Redesigning a nanobody against an AsnC-type protein

The target, an HTH asnC-type domain-containing protein from the Bacteroidota/Chlorobiota group: MIHNFHLDSLDKKIINFLNEDARMPFVEVARRCKVSGAAIHQRVAKMEEAGVISGSSLRLNPKGMGYQTCAFIGIQVNLTSTSTHDEVFRKIKKIPEIVECHHISGKYSLLVKLFTRNNEHLKQVIVEQIQSIPEITFTETFISLETGFERELGL

The starting nanobody: QVQLQESGGGSVQAGGSLTLSCAASGYTSNIVAMGWFRQAPGKENEGVAAISKSGEYTTYADSVKGRFTISRDNAKDTVYLRMNSLKPEDTAIYYCASKSDLPSTGQLEYYWGQGTQVTVSS

Predicted complex (target, then binder):
């Protein structure tokens, strides 16, 4: 839940340091920002409460984990059925290979990003787990041939 | 084309059980999923349960989870819906459905049975 929260120049410096190293001690952040540790603690706490900082996680290399294929799938759903978008999201969320699911504008209702071990695994996920969802009426697969870049939103 | 034939509907008291079956015939090799939809009087059509081509992956509506079980016999191209702990709210016409891959269009096409009535009295 993010609402109208204004970031000043110190807030932006804190975010940039923590984006480079989320494990940087607040004492070190304070030193680099030339403020007290208490000031850093208070500002981070406010950003967490406002939802500007939503957490942190490890960056994992999918290929190093044995996931050689990255794909995106455009999905159309039957909007005249009794089901809701929330029900479809819940069904898709159960598919562990899918790491992102977006409700988008345009000719597709949903766009998903997934990682699979190979193309055979990708086919199994599509046919067995995605296309078996009752609300889904069309899928189009876009295999990512190369990730040009991936980065967090900057300031 | 796929033809679907339902059986097993009928009347039962609340708390009882029924098993529906649906046999598919025709061009069944392109079927990617089979399942059940239901329509109660005055309500919209609702997806109840679906099962993947291999039978390994199933989905259920929240309203029936834990009470209904879908399964399939791949040798007979037949799916079953075992309905336990039936409630009056489960009263509906139950339609078997199959979903086929249409490679020339990329479209997933539904085929429907004629429907079978399930009535649960209190």
């Amino acid at each position: 839940m993010i609402h109208n929260f204004h970031l000043d120049s110190l807030d932006k410096k804190i975010i940039n340091f923590l984006n480079e190293d989320a494990r940087m001690p607040f004492v070190e952040v304070a030193r680099r920002c030339k403020v007290s540790g208490a000031a850093i603690h208070q500002r981070v706490a406010k950003m967490e409460e406002a939802g500007v900082i939503s957490g942190s996680s490890l960056r994992l290399n999918p290929k190093g984990m044995g996931y050689q294929t990255c794909a995106f799938i455009g999905i159309q759903v039957n909007l005249t059925s009794t089901s809701t978008h929330d029900e479809v999201f819940r069904k898709i969320k159960k598919i562990p290979e899918i790491v992102e699911c977006h409700h988008i504008s345009g000719k597709y209702s949903l766009l998903v990003k997934l990682f699979t071990r190979n193309n055979e695994h990708l086919k199994q996920v599509i046919v067995e787990q995605i296309q078996s969802i009752p609300e889904i009426t069309f899928t189009e697969t876009f295999i990512s041939l190369e990730t040009g870049f991936e980065r967090e939103l900057g300031l | 084309q796929v033809q679907l034939q339902e059986s097993g509907g009928g009347s039962v008291q609340a708390g009882g059980s029924l098993t529906l079956s649906c046999a598919a015939s025709g061009y069944t090799s392109n079927i990617v999923a089979m399942g059940w939809f239901r329509q109660a009087p005055g309500k919209e059509n609702e997806g109840v349960a679906a099962i993947s081509k291999s039978g390994e992956y199933t989905t259920y509506a929240d309203s029936v989870k834990g009470r209904f079980t879908i399964s399939r016999d791949n040798a007979k191209d037949t799916v079953y819906l075992r309905m336990n702990s039936l409630k009056p709210e489960d009263t509906a016409i139950y339609y078997c459905a199959s979903k086929s891959d249409l490679p020339s269009t990329g479209q997933l096409e539904y085929y429907w049975g004629q429907g079978t009535q399930v009535t649960v009295s209190s």

The site centers on target residues V127 to T137, which run from a helix through a loop into a strand. The nanobody's CDR1 and CDR2 mainly meet the helix, while CDR3 follows the loop and strand. Numbering is sequential along each chain.

Every structure and outcome here is a computer prediction, not a measurement. Each design is compared with the best so far, called the parent sequence.

1. Problem: Binder Y57, in CDR2, rests against target E128 and Q129, while G106, in CDR3, grazes target F138 and T139. What do Y57L and G106N do? Solution: The pair is predicted to destabilize the complex and is dropped. No reliable pose emerges, and either replacement could be responsible.

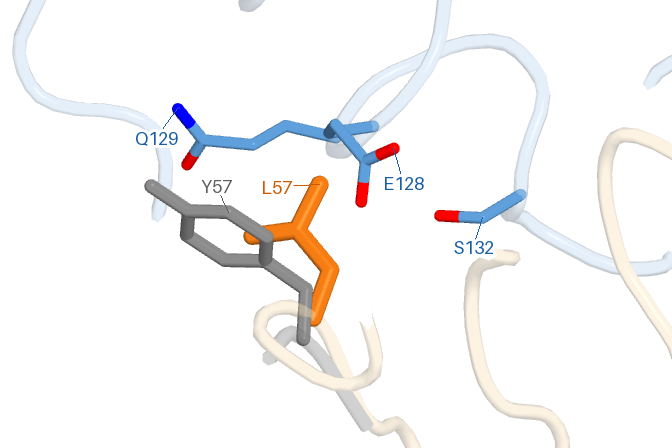
Y57L overlaid on the parent's pose near target E128, Q129 and S132, with the old side chain gray, the new one orange and target residues blue. Here and below, any dashes link polar atoms that lie close in one sampled model; the text goes by what most predictions agree on, which may be fewer bonds.

2. Problem: How does Y57I fare alone, at that same contact with target E128 and Q129? Solution: It is predicted to destabilize the complex, so tyrosine stays. The variant cannot be placed with confidence. Perhaps a short, branched side chain covers less of the helix than a ring does.

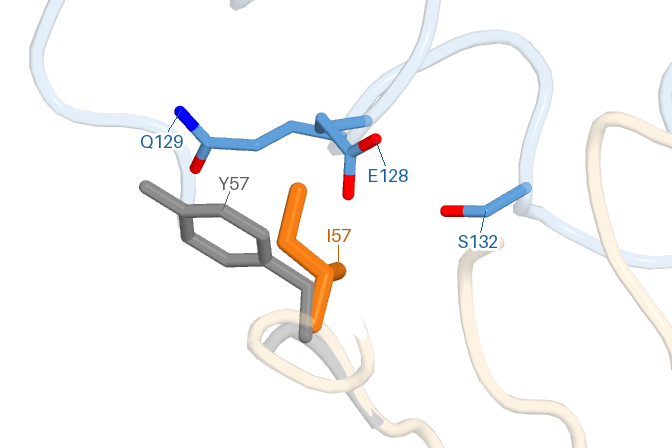
Y57I overlaid on the parent's pose, beside target E128, Q129 and S132.

3. Problem: In CDR3, K99 hydrogen-bonds to the target backbone at Q131, I133 and I136, and Y110 does so at P134. What follows from K99I with Y110L? Solution: Destabilization is predicted, and neither is kept. The binding position becomes uncertain, plausibly because hydrocarbon side chains cannot donate hydrogen bonds to backbone carbonyls.

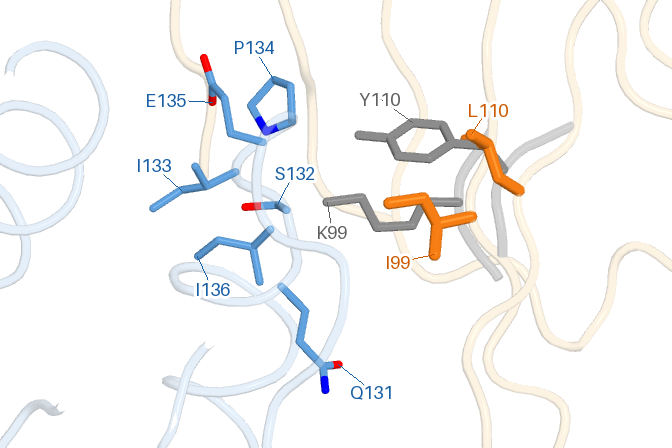
K99I and Y110L overlaid on the parent's pose, along target Q131 to I136.

4. Problem: In CDR2, A50 touches target P134 and S54 hydrogen-bonds to target E128. What about A50V and S54H? Solution: Together they are predicted to destabilize the complex and are discarded. There is no dependable pose to inspect, but both add bulk where small residues may fit best.

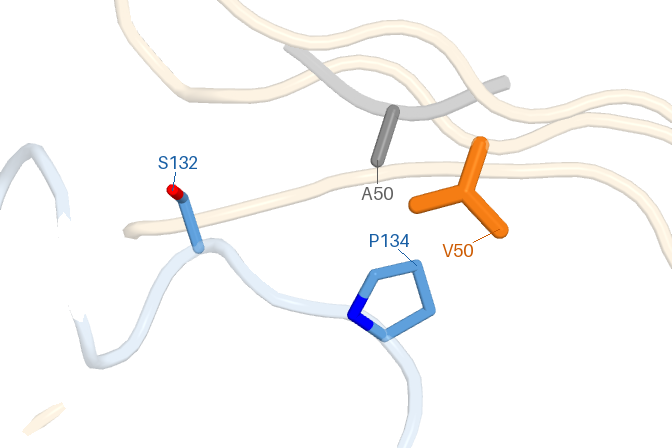
A50V beside target S132 and P134.

5. Problem: CDR3's L108 nestles against target Q131, I136 and T137, pairing backbones with T137, and Y110 bonds to target P134. How do L108I and Y110A compare? Solution: Predicted stability falls, so the parent sequence stands. No clear pose forms. Alanine lacks tyrosine's hydroxyl, and isoleucine branches closer to the backbone, so either could upset the fit.

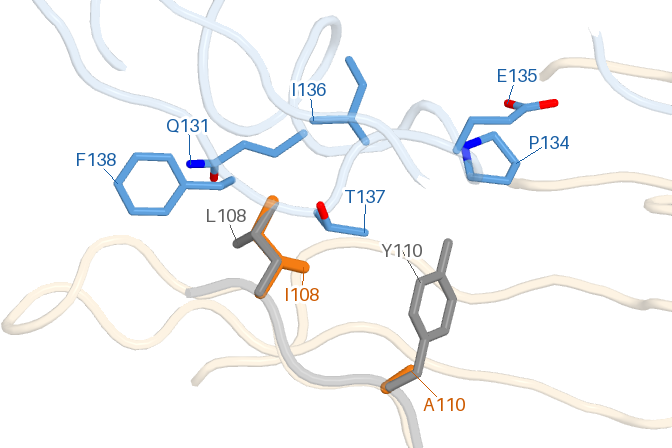
L108I and Y110A near target Q131, P134, I136 and T137.

6. Problem: Y57 lies on target E128 and Q129, and G106 skims the target strand. What happens with Y57R and G106R? Solution: The complex is predicted to be destabilized, and the pair is set aside. Although arginine could in principle pair with target E128, no trustworthy pose appears to show it.

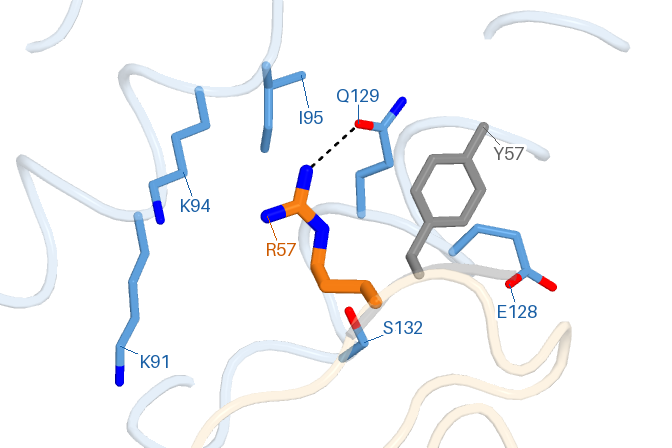
Y57R among target K91, K94, E128 and Q129.

7. Problem: S29, in CDR1, makes no lasting contact with the target. What does S29P do? Solution: It is predicted to stabilize the complex and joins the parent sequence. P29 also stays clear of the target, but binder V32 gains a contact with target Q131. Proline's rigidity may hold CDR1 in a useful shape.

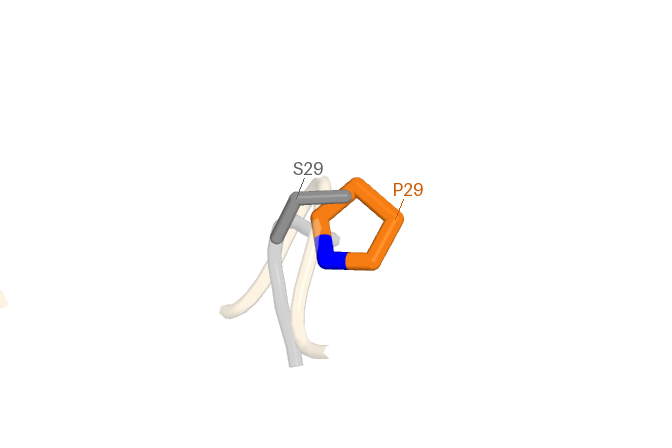
S29P, with no target residue close enough to draw.

8. Problem: In CDR3, G106 brushes target F138 and Q107 leans on it. What comes of G106R and Q107R? Solution: The prediction is a more stable complex, and both carry forward. R106 still only brushes F138, while R107 keeps its contact and adds hydrogen bonds to target Q76 and T137. Arginine's reach at 107 is a likely explanation, though neither replacement is tested alone.

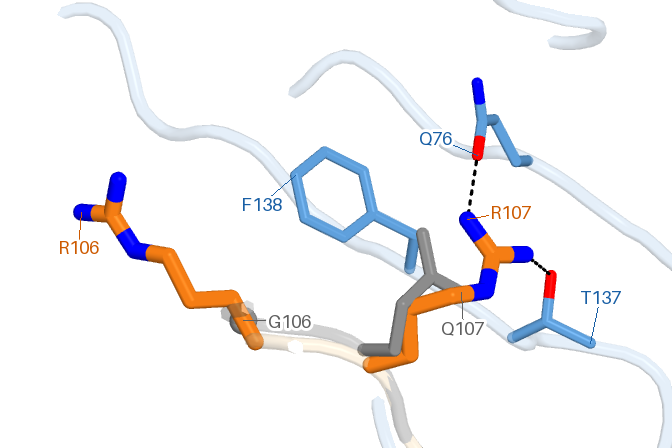
Q107R and G106R beside target Q76, T137 and F138.

9. Problem: Y57 now hydrogen-bonds to target Q124 as well as touching E128 and Q129, while CDR3's D101 has no regular partner. What do Y57F and D101Y bring? Solution: They are predicted to destabilize the complex and are left behind. The nanobody shifts, with F57 meeting target K91, K94 and I133, and Y101 meeting target V127 and Q131. Binder S52 loses its bond to target E128, which may help outweigh those gains.

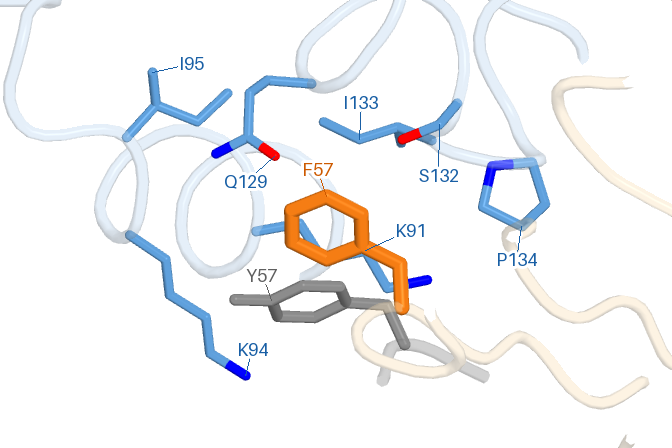
Y57F near target K91, K94 and I133, with the parent overlaid on the new pose.

10. Problem: Binder V32 contacts target V127 and Q131, and L108 sits against target Q131, I136 and T137. How do V32P and L108Q fare? Solution: Strong destabilization is predicted, and both are dropped. The nanobody finds no convincing position. Proline may distort CDR1 here, or glutamine may be too polar beside target I136.

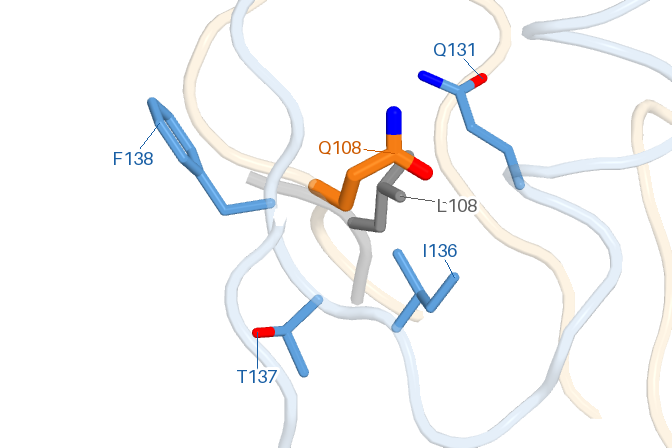
L108Q near target Q131, I136, T137 and F138.

11. Problem: Y57 bonds to target Q124 and rests on E128 and Q129. What does Y57F do by itself? Solution: It is predicted to destabilize the complex sharply, so the parent sequence is unchanged. No reliable pose remains. Only a hydroxyl is removed, suggesting that the Q124 bond matters in this background.

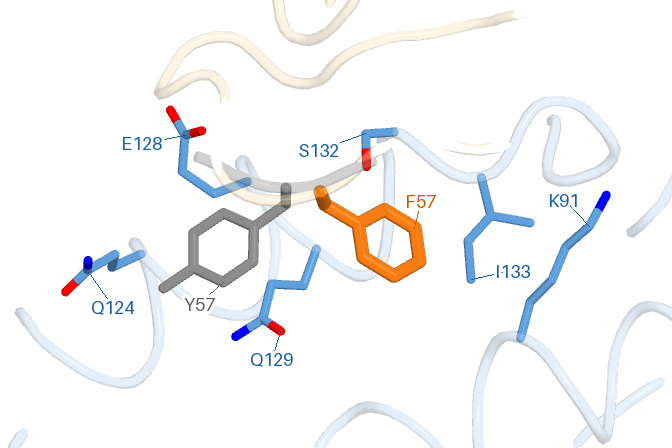
Y57F near target Q124, E128 and Q129.

12. Problem: E56 in CDR2 and S100 in CDR3 lack steady contacts, while Y57 engages target Q124, E128 and Q129. What about E56G, Y57F and S100F together? Solution: The trio is predicted to stabilize the complex and is kept. G56 and F100 remain unengaged, but F57 now lies against target K94, I95 and Q129. Binder T58 gains a backbone hydrogen bond to K94, and binder K65 no longer crowds that like charge. Since Y57F alone fares poorly, context matters: perhaps glycine lets CDR2 reposition the ring, though S100F may also contribute.

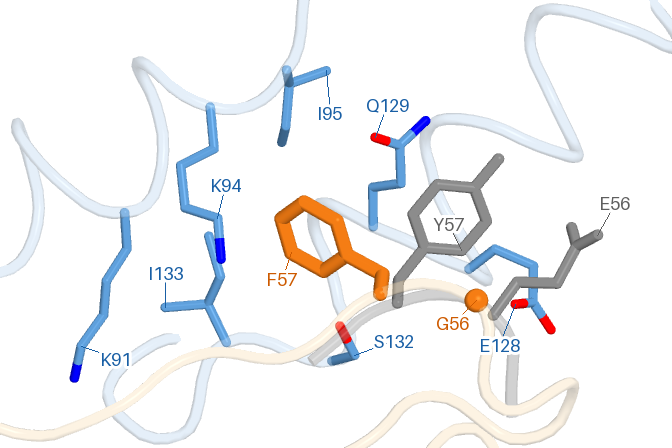
Y57F and E56G near target K94, I95, E128 and Q129.

13. Problem: CDR2's S52 hydrogen-bonds to target E128, and R106 only skims target F138. What follows from S52A and R106L? Solution: The pair is predicted to destabilize the complex greatly and is discarded. The pose is unresolved. Losing the serine hydroxyl is a plausible cause, but R106L cannot be excluded.

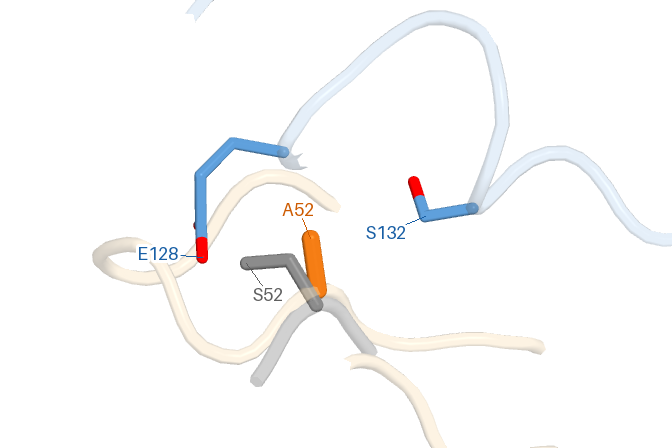
S52A overlaid on the parent's pose, beside target E128 and S132.

14. Problem: Binder S54 bonds to target E128, L108 lies along target I136 and T137, and Y110 bonds to target P134. How do S54V, L108M and Y110W compare? Solution: Predicted stability drops steeply, and none is retained. No definite pose emerges. Two bonding hydroxyls vanish and leucine's shape changes, so the cause cannot be narrowed to one position.

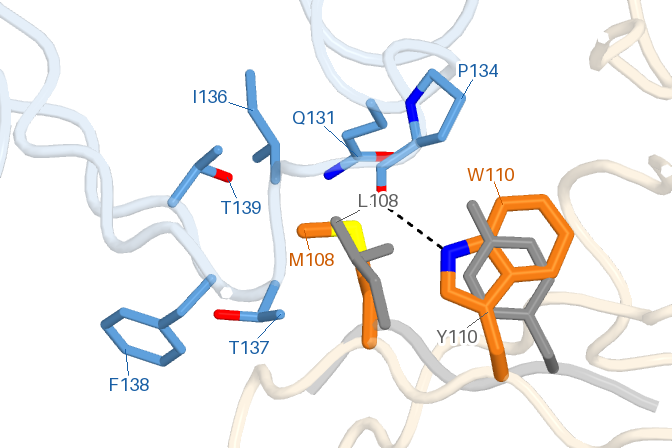
L108M and Y110W near target Q131, P134, I136 and T137.

15. Problem: Binder F57 rests on target K94, I95 and Q129. What does F57S do? Solution: A large destabilization is predicted, so phenylalanine stays. Serine only grazes target E128, Q129 and S132, and is probably too small to replace the ring's nonpolar surface.

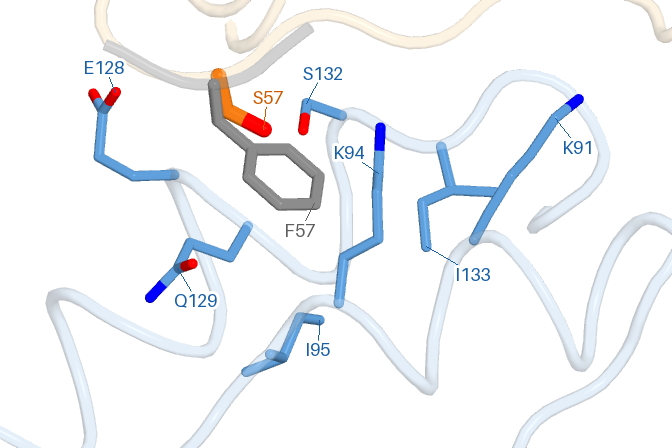
F57S near target K94, I95, E128, Q129 and S132.

16. Problem: Binder V32 touches target V127 and Q131, CDR2's T59 touches target K91, and R107 bonds to target Q76 and T137. What comes of V32Q, T59Y and R107H? Solution: They are predicted to destabilize the complex severely and are dropped. Y59 adds contacts with target S132, I133 and P134 and a bond to the Q129 backbone. However, Q32 hardly reaches the target, H107 lacks arginine's hydrogen bonds, and binder F57 and T58 let go of target K94. Those losses probably dominate.

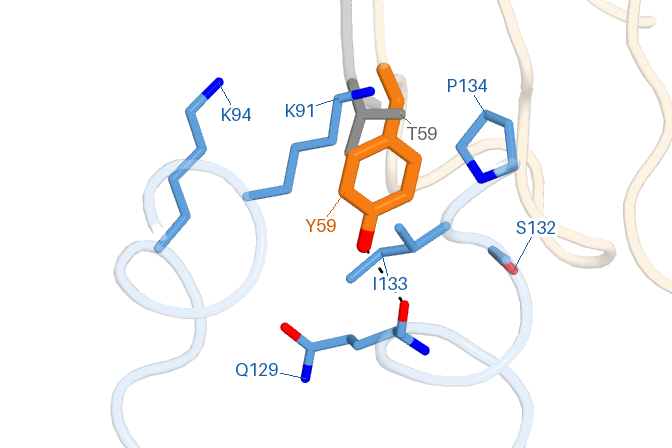
T59Y near target K91, Q129, S132, I133 and P134.

The best overall is design 12, carrying S29P, E56G, Y57F, S100F, G106R and Q107R. Its predicted complex is far more stable than the starting one, with moderate confidence in the interface.

Its sequence: QVQLQESGGGSVQAGGSLTLSCAASGYTPNIVAMGWFRQAPGKENEGVAAISKSGGFTTYADSVKGRFTISRDNAKDTVYLRMNSLKPEDTAIYYCASKFDLPSTRRLEYYWGQGTQVTVSS

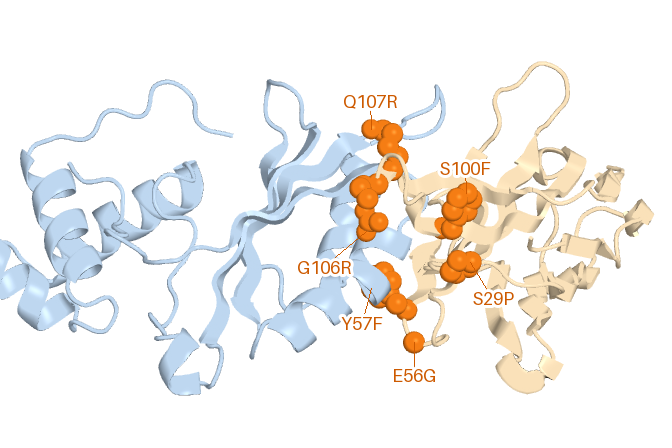
The final complex, with the target pale blue, the nanobody pale orange and changed side chains as orange spheres.

For this target, the predictions favor hydrogen-bond donors along the loop and strand: binder K99 and Y110 for the exposed backbone, and R107 for target Q76 and T137. Nonpolar L108 fits beside target I136. On the helix, they favor small hydroxyls at binder 52 and 54 for target E128, with compact V32, A33 and A50 against target V127, S132 and P134. Framework D62 supplies a salt bridge to target R90. Many of these preferences rest on contacts or combined replacements, so individual contributions remain uncertain.

Binder position 57 appears to want an aromatic ring: tyrosine, or phenylalanine when accompanied by G56 and F100. Proline at 29 is favored even without touching the target. The predictions argue against shrinking residue 57, stripping away hydrogen-bond donors, or trading established contacts for extra bulk.